User: The target is a DUF86 domain-containing protein from Candidatus Poseidoniales.

Target sequence: MLSGGNMLSIYLGRLKNQLQLVEECLELLVEARKFIDDGSEDQGFWALSLKERDIFCNEARFILDSLKLHLIGKINQVEVTSKMSSLKIKAMRYDARHAMEEGQ

Starting minibinder: MENRRRRRRSARRAGLAAILGQLFRRLAKLAGDPDVPPDPLLQFYLKFRPFWKRARDSSGSSSSSFEELEAAEAQFEAAMENYDPSSLSDFDLA

The two are predicted to dock like this:
């Protein structure tokens, strides 16, 4: 029942929703870091040294940043493909219009 | 003085648990989407889980925040266990 254009729009919407979720995760890591830093004298909460807390937060951020960039890349690829298809259609219409004018 | 320190530590634990629960809920939603590459989610979980497990093991009686976090973690683990490795995307973490 769905057309090809409608399916592409649904896929793009899902990618953008996934990107939003990843961005929210990154914001939550920033918030978590504040609590981890604020509790630096409380050595027993995570059973982690201050250095281990830094490594954990930074490595977690890098993984989520990598996923974010992947999703941005996929979104851009879909948008470029759609634009190129539109330009192809416009070029075919221009050629058809130009051929009709010459046939006069 | 000592009661204030204990209350501050308890508040920090509850606040962090609540934030991590929200994080795992979002990760579970991402893991449930068949179009999301699972490798970065799995790598994130594997790096995060050992530190998380130590925190749970060292904490006292649970709060509602820790219970919610455990439920969110279980939901994420279930999503990752049901994943078909033969359908993994070519996601590459640079």
């Amino acid at each position: 029942m769905l057309s090809g254009g409608n399916m592409l729009s649904i896929y793009l919407g899902r990618l953008k929703n996934q990107l939003q979720l990843v961005e929210e995760c990154l914001e939550l890591l920033v918030e978590a870091r504040k609590f981890i830093d604020d509790g630096s004298e409380d050595q027993g909460f995570w059973a982690l040294s201050l250095k281990e807390r830094d490594i954990f937060c930074n490595e977690a951020r890098f993984i989520l940043d990598s996923l974010k960039l992947h999703l941005i890349g996929k979104i851009n690829q879909v948008e470029v493909t759609s634009k190129m298809s539109s330009l192809k259609i416009k070029a075919m219409r221009y050629d058809a219009r130009h051929a009709m004018e010459e046939g006069q | 003085m000592e009661n204030r320190r204990r209350r501050r530590r308890s508040a920090r634990r509850a606040g962090l648990a609540a934030i991590l629960g929200q994080l795992f809920r979002r990760l579970a939603k991402l893991a449930g989407d068949p179009d999301v590459p699972p490798d970065p989610l799995l790598q994130f979980y594997l790096k995060f889980r050992p530190f998380w497990k130590r925190a749970r093991d060292s904490s006292g009686s649970s709060s509602s925040s820790f219970e919610e976090l455990e439920a969110a973690e279980a939901q994420f683990e279930a999503a990752m266990e049901n994943y078909d490795p033969s359908s993994l995307s070519d996601f590459d973490l640079a």

None of these binders has been made or tested, so all structures and binding effects are predictions.

Is R26F tolerated without loss of affinity?

Reply: No, predicted affinity falls sharply. The binder's Arg26 lies against the target's Leu21, Cys25 and Leu28 and forms a salt bridge with Glu24. Phenylalanine keeps Leu21 and Cys25 and reaches Val22, but loses Leu28 and the bridge, while the binder's Phe44 and Phe51 also lose contacts. Arginine probably fits because it combines a greasy stem with a charged tip.

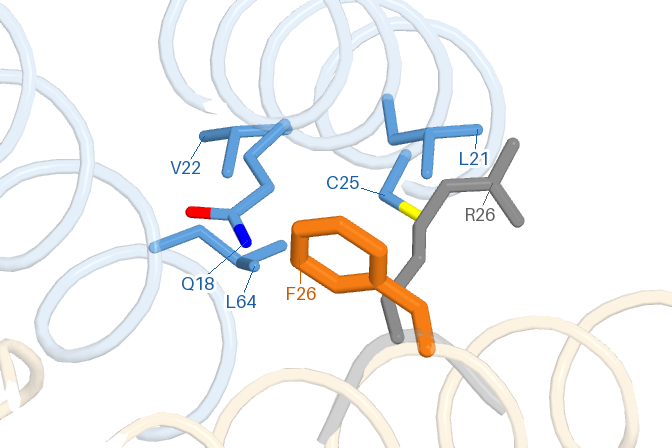
R26F near the target's Leu21, Val22 and Cys25, with the old binder laid onto the new pose, the old side chain gray, the new one orange and target residues blue. Only one of the repeated predictions is pictured each time, with dashes for its possible hydrogen bonds; the text follows the consensus of the predictions, so the two can differ.

User: Does L20F/P40A give better affinity than the starting design has?

Reply: Yes, predicted affinity is better, making this the best design so far. Binder position 20 trades contact with the target's Trp46 for a light touch on Ala32, and position 40 leaves Leu67 to graze Ile63. The binder's loop residue Asp35 gains a hydrogen bond to the target's Tyr11, contact with Leu15 and a salt bridge with Lys74. A better-seated loop may explain the gain, but neither change can be credited alone.

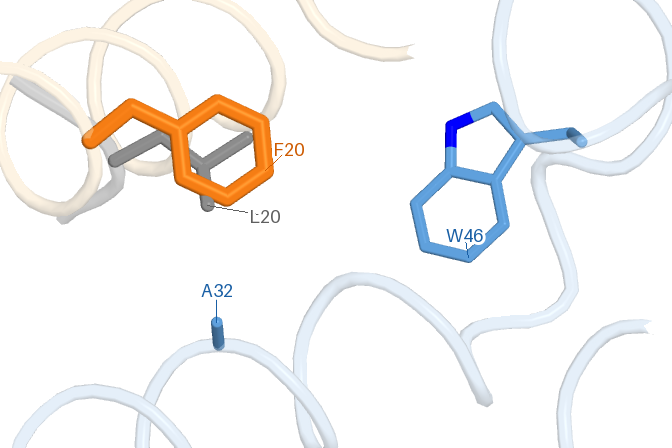
L20F with the target's Ala32 and Trp46.

User: Does L30Q reduce the binder's affinity?

Reply: Yes, it is predicted to reduce it greatly. The binder's Leu30, in the first helix, nestles against the target's Gln18, Leu21 and Val22. With glutamine, no reliable bound arrangement emerges. Burying a polar amide on this largely hydrophobic patch is probably costly.

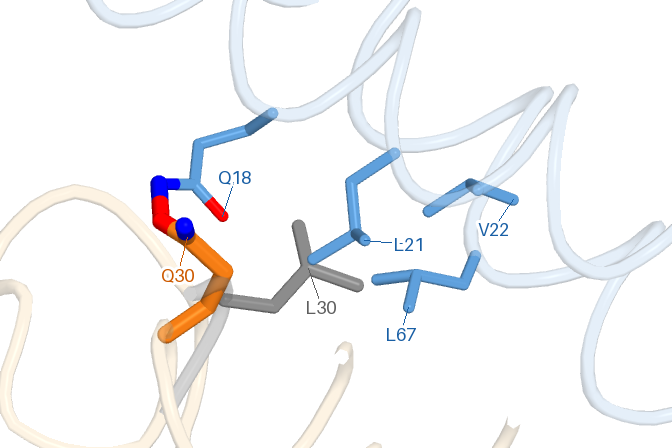
L30Q with the target's Gln18, Leu21 and Val22.

User: Suppose someone swapped in R6E. Would that be an upgrade for binding?

Reply: Yes, a predicted upgrade, and it joins L20F/P40A in the best design so far. Neither residue at binder position 6 touches the target consistently, so contacts don't explain it. Glutamate might ease repulsion within this arginine-rich stretch of the first helix.

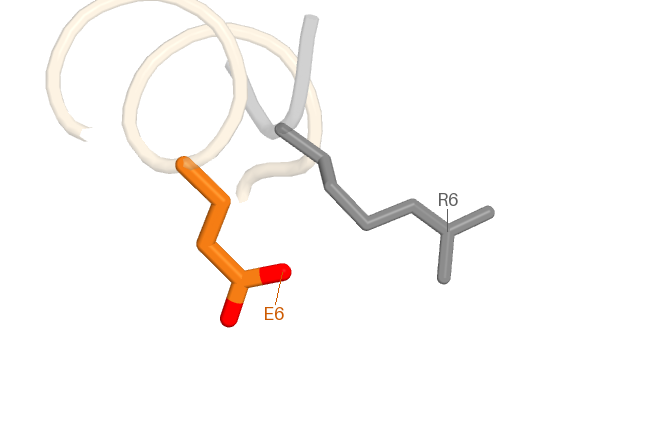
R6E, with no target residue close enough to be drawn.

User: Does L16R make the binder–target association less stable?

Reply: Yes, the modelled association is far less stable. The binder's Leu16 sits among the target's Ala32, Phe35, Ile36 and Trp46, and the arginine mutant has no dependable docked position. This nonpolar cluster probably cannot accommodate a long, charged side chain.

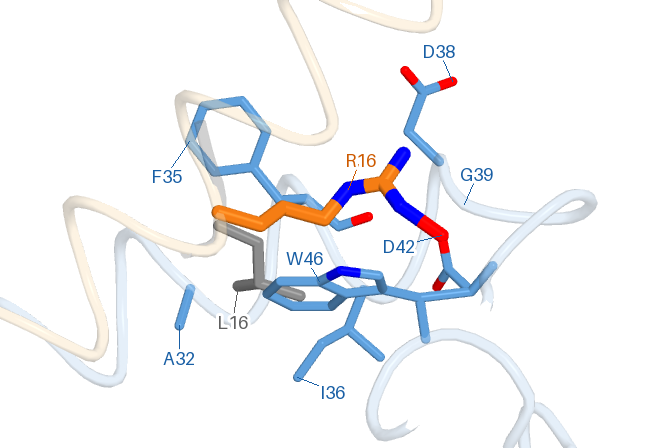
L16R with the target's Ala32, Phe35, Ile36 and Trp46.

User: Can the binder take D92P without losing affinity?

Reply: No, a large loss is predicted. Asp92, in the binder's tail, has no lasting target contact, while proline just brushes the target's His70. The binder's Asp35 meanwhile loses the target's Leu15 and its salt bridge with Lys74. The altered tail may disturb that loop's seating, though the link is uncertain.

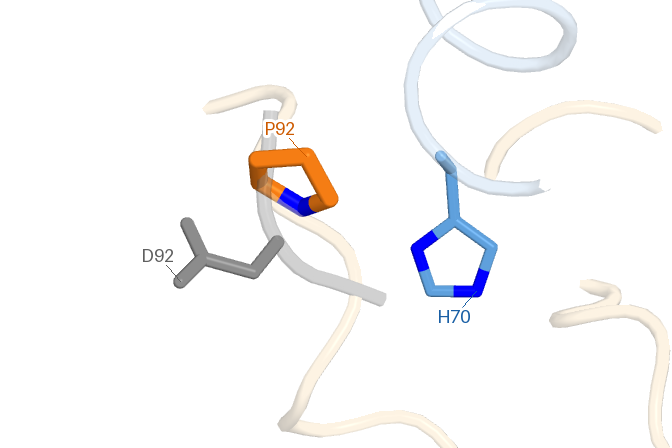
D92P with the target's His70.

User: Does I19V/L30D bind more tightly than the best design so far?

Reply: No, computed affinity is much poorer. The binder's Ile19 rests on the target's Leu28, Glu31, Ala32 and Phe35, and Leu30 covers Gln18, Leu21 and Val22, but the mutant yields no trustworthy complex. Given the glutamine result, a charge at position 30 is the likelier culprit, although the smaller valine may contribute.

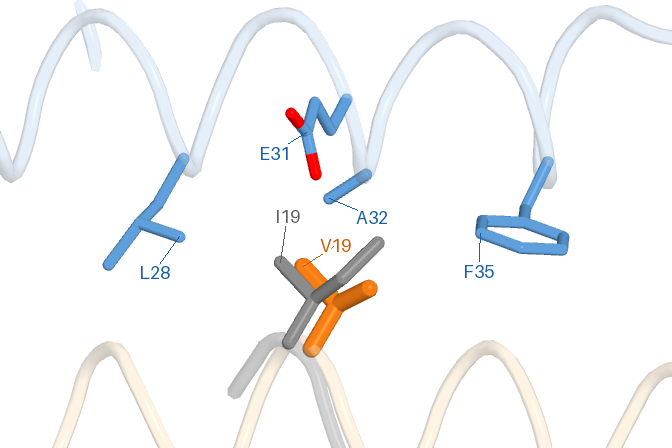
I19V with the target's Leu28, Glu31, Ala32 and Phe35.

User: Does R13V weaken binding?

Reply: No, it raises predicted affinity and is carried into the best design so far. The binder's Arg13 leans on the target's Phe45, whereas valine meets Trp46. The binder's Ser58 also gains Trp46 and its Phe20 reaches the target's Leu29, although its Leu16 loses Phe35. A compact hydrophobic side chain probably lets the binder settle closer around the tryptophan.

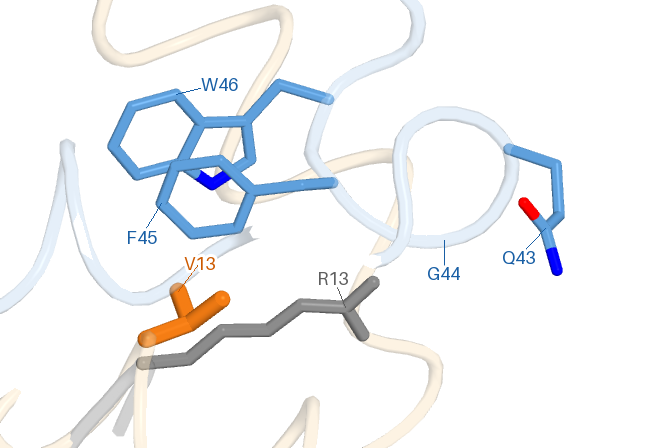
R13V with the target's Phe45 and Trp46.

User: Would swapping in F48L/R54K be an upgrade?

Reply: No, a predicted downgrade. In the binder's second helix, leucine at 48 keeps the target's Phe56 and adds Leu29. Lysine at 54 forms a salt bridge with the target's Glu52, but gives up arginine's contact with Leu48 and hydrogen bond to the Ala47 backbone. The binder's Phe20 and Leu27 also lose contacts. These losses seem to outweigh the gains, but the two changes can't be separated.

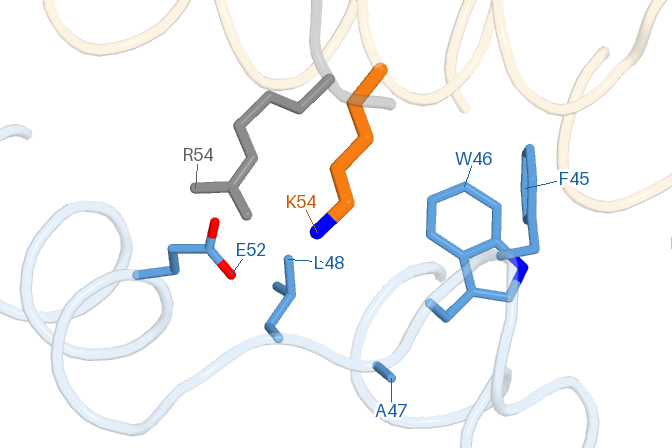
R54K with the target's Ala47, Leu48 and Glu52.

User: Does F44L/A55L destabilize the association?

Reply: Yes, the modelled association is less stable. Leucine at binder position 44 keeps phenylalanine's partners, the target's Ala60 and Leu64, and adds Ile63. Position 55, now bulkier, moves from Trp46 to Phe45. The binder's Phe20 loses the target's Leu29 and Ala32, and its Leu27 loses Cys25, suggesting that changes in the second helix unsettle the first.

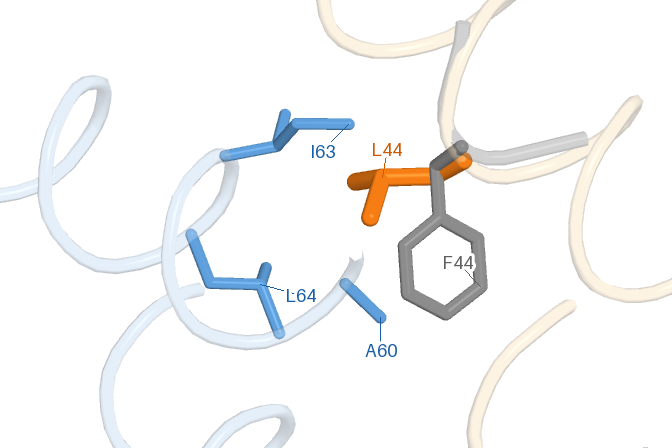
F44L, from the F44L/A55L mutant, with the target's Ala60, Ile63 and Leu64.

User: Is F44L tolerated on its own?

Reply: No, predicted affinity drops here too. Leucine again touches the target's Ala60, Ile63 and Leu64, but the binder's Phe20 loses Leu29 and Ala32, and its Leu16 trades Ile36 for Phe35. The aromatic ring probably fills this site better, even though leucine reaches more neighbors.

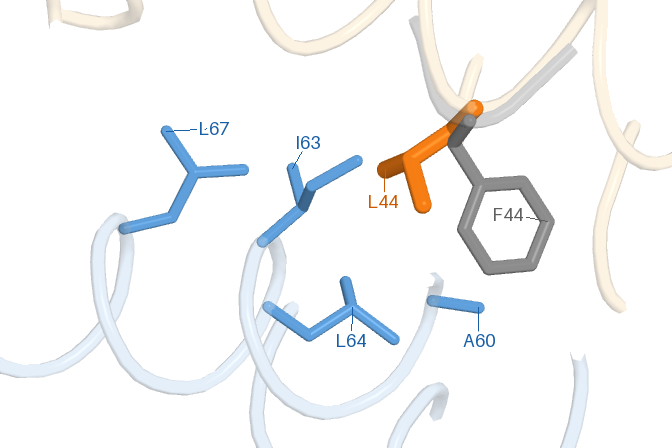
F44L with the target's Ala60, Ile63, Leu64 and Leu67.

User: Does F44L/F51A have better affinity than the best design so far?

Reply: No, computed affinity is poorer. Leucine at 44 makes the same contacts as before. The binder's Phe51 spans the target's Ile36, Leu48 and Phe56, whereas alanine only skims Trp46 and Leu48. The binder's Arg54 also loses its hydrogen bond to the target's Ala47. Shrinking both rings probably leaves this face underfilled.

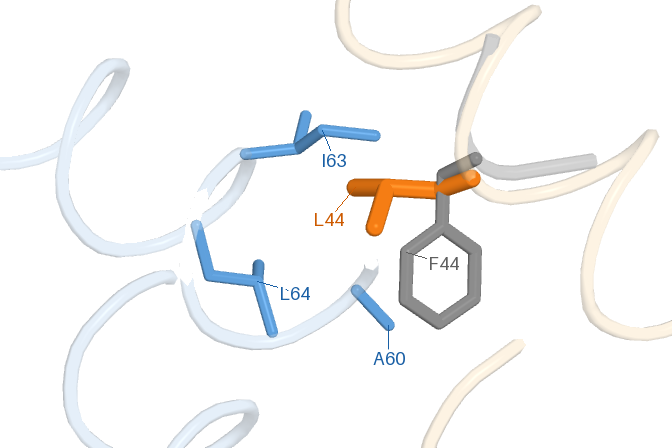
F44L, from the F44L/F51A mutant, with the target's Ala60, Ile63 and Leu64.

User: Does F51A alone reduce affinity?

Reply: Yes, it is predicted to reduce it steeply. Alanine at binder position 51 loses the target's Ile36 and Phe56 and hardly reaches Leu48, while the binder's Phe20 slips off Leu29 and Ala32. A methyl group probably leaves a hollow where the ring sat. The contacts don't explain why the loss is milder alongside F44L.

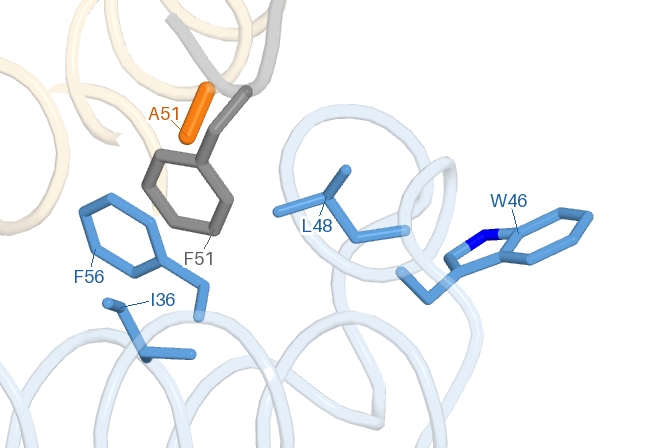
F51A with the target's Ile36, Trp46, Leu48 and Phe56.

User: Suppose someone introduced R54K/G60A. Would binding improve?

Reply: No, it is a major predicted downgrade. Lysine at binder position 54 keeps the target's Leu48 but again lacks arginine's hydrogen bond to the Ala47 backbone. Position 60, in a binder loop, has no consistent target contact with either residue, yet nearby Ser58 loses the target's Trp46. The missing bond or a stiffer loop could be responsible, as neither change is seen alone.

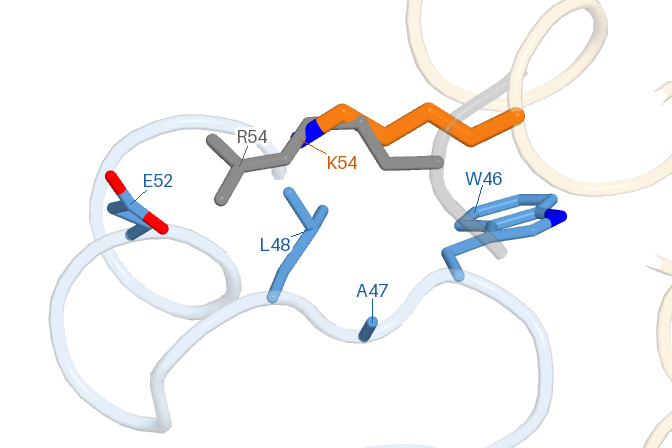
R54K, from the R54K/G60A mutant, with the target's Trp46, Ala47 and Leu48.

User: Does L30K make the complex less stable?

Reply: Yes, the modelled complex is much less stable. With lysine replacing the binder's Leu30 against the target's Gln18, Leu21 and Val22, no convincing binding mode remains. Together with the glutamine and aspartate mutants, this suggests that the patch disfavors polar groups whatever their charge.

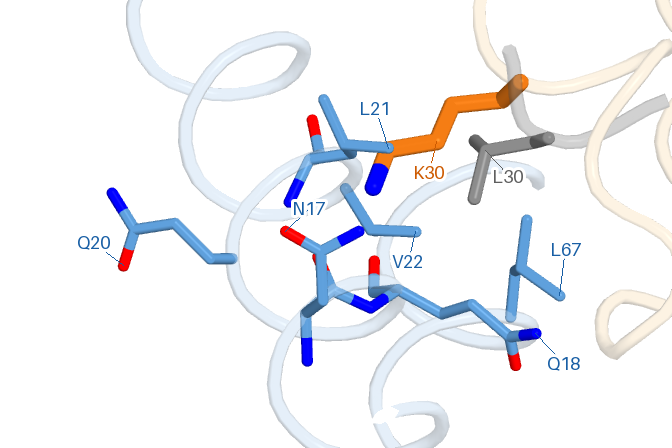
L30K laid onto the earlier design's pose, with the target's Gln18, Leu21 and Val22.

User: Is K47V tolerated without loss of affinity?

Reply: Yes, predicted affinity is about unchanged, and the best design so far keeps lysine. The binder's Lys47 touches the target's Phe56 and forms a salt bridge with Glu59. Valine drops the bridge, keeps Phe56 and adds Ile63, while the binder's Arg8 and Arg12 gain salt bridges with the target's Asp42. These gains may offset the loss. The binder's Phe20–Leu29 and Arg54–Ala47 contacts with the target also disappear, so neither seems essential.

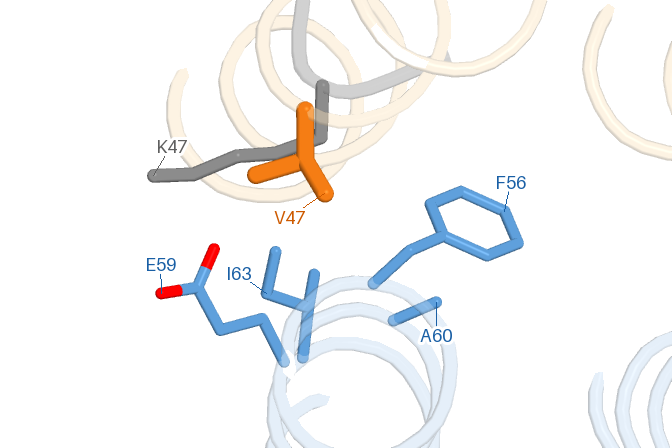
K47V with the target's Phe56, Glu59 and Ile63.

User: Which design is best overall?

Reply: The one carrying R6E/R13V/L20F/P40A, which is predicted to bind far better than the start and has a confidently modelled interface.

Final sequence: MENRRERRRSARVAGLAAIFGQLFRRLAKLAGDPDVPPDALLQFYLKFRPFWKRARDSSGSSSSSFEELEAAEAQFEAAMENYDPSSLSDFDLA

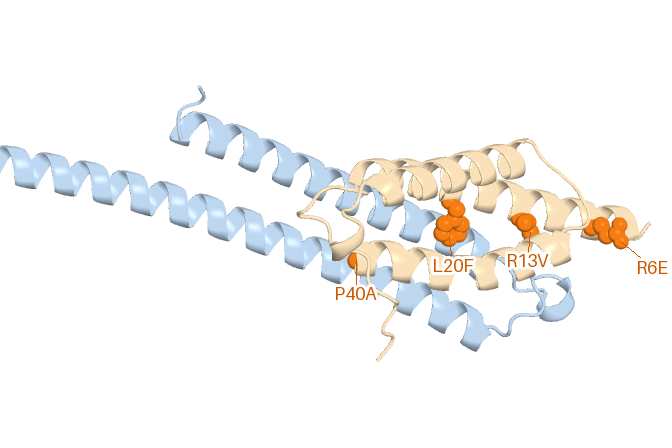
The whole final complex, with the target pale blue, the binder pale orange and the side chains that differ from the start as orange spheres.

User: What does this target want from a binder?

Reply: The predictions favor a hydrophobic face built from two helices. On the binder's first helix, they favor a compact nonpolar residue at 13 against the target's Trp46, leucine at 16 by Ala32 and Ile36, and leucine at 30 by Leu21 and Val22. The binder's Ile19, Phe20 and Leu23 fill the space between, though their separate contributions are unknown. On the second helix, aromatic rings are favored at 44, over the target's Ala60 and Leu64, and at 51, among Ile36, Leu48 and Phe56.

Polar contacts border this face. The binder's Arg26 pairs with the target's Glu24, and its Asp33 and Asp35 engage Arg14, with Asp35 also reaching Lys74. Arginine is the safer choice at binder position 54, position 47 accepts lysine or valine, and glutamate is preferred to arginine at 6, away from the interface.

The predictions argue against polar or charged side chains at 30, arginine at 16, phenylalanine at 26, proline at 92, and shrinking the rings at 44 or 51.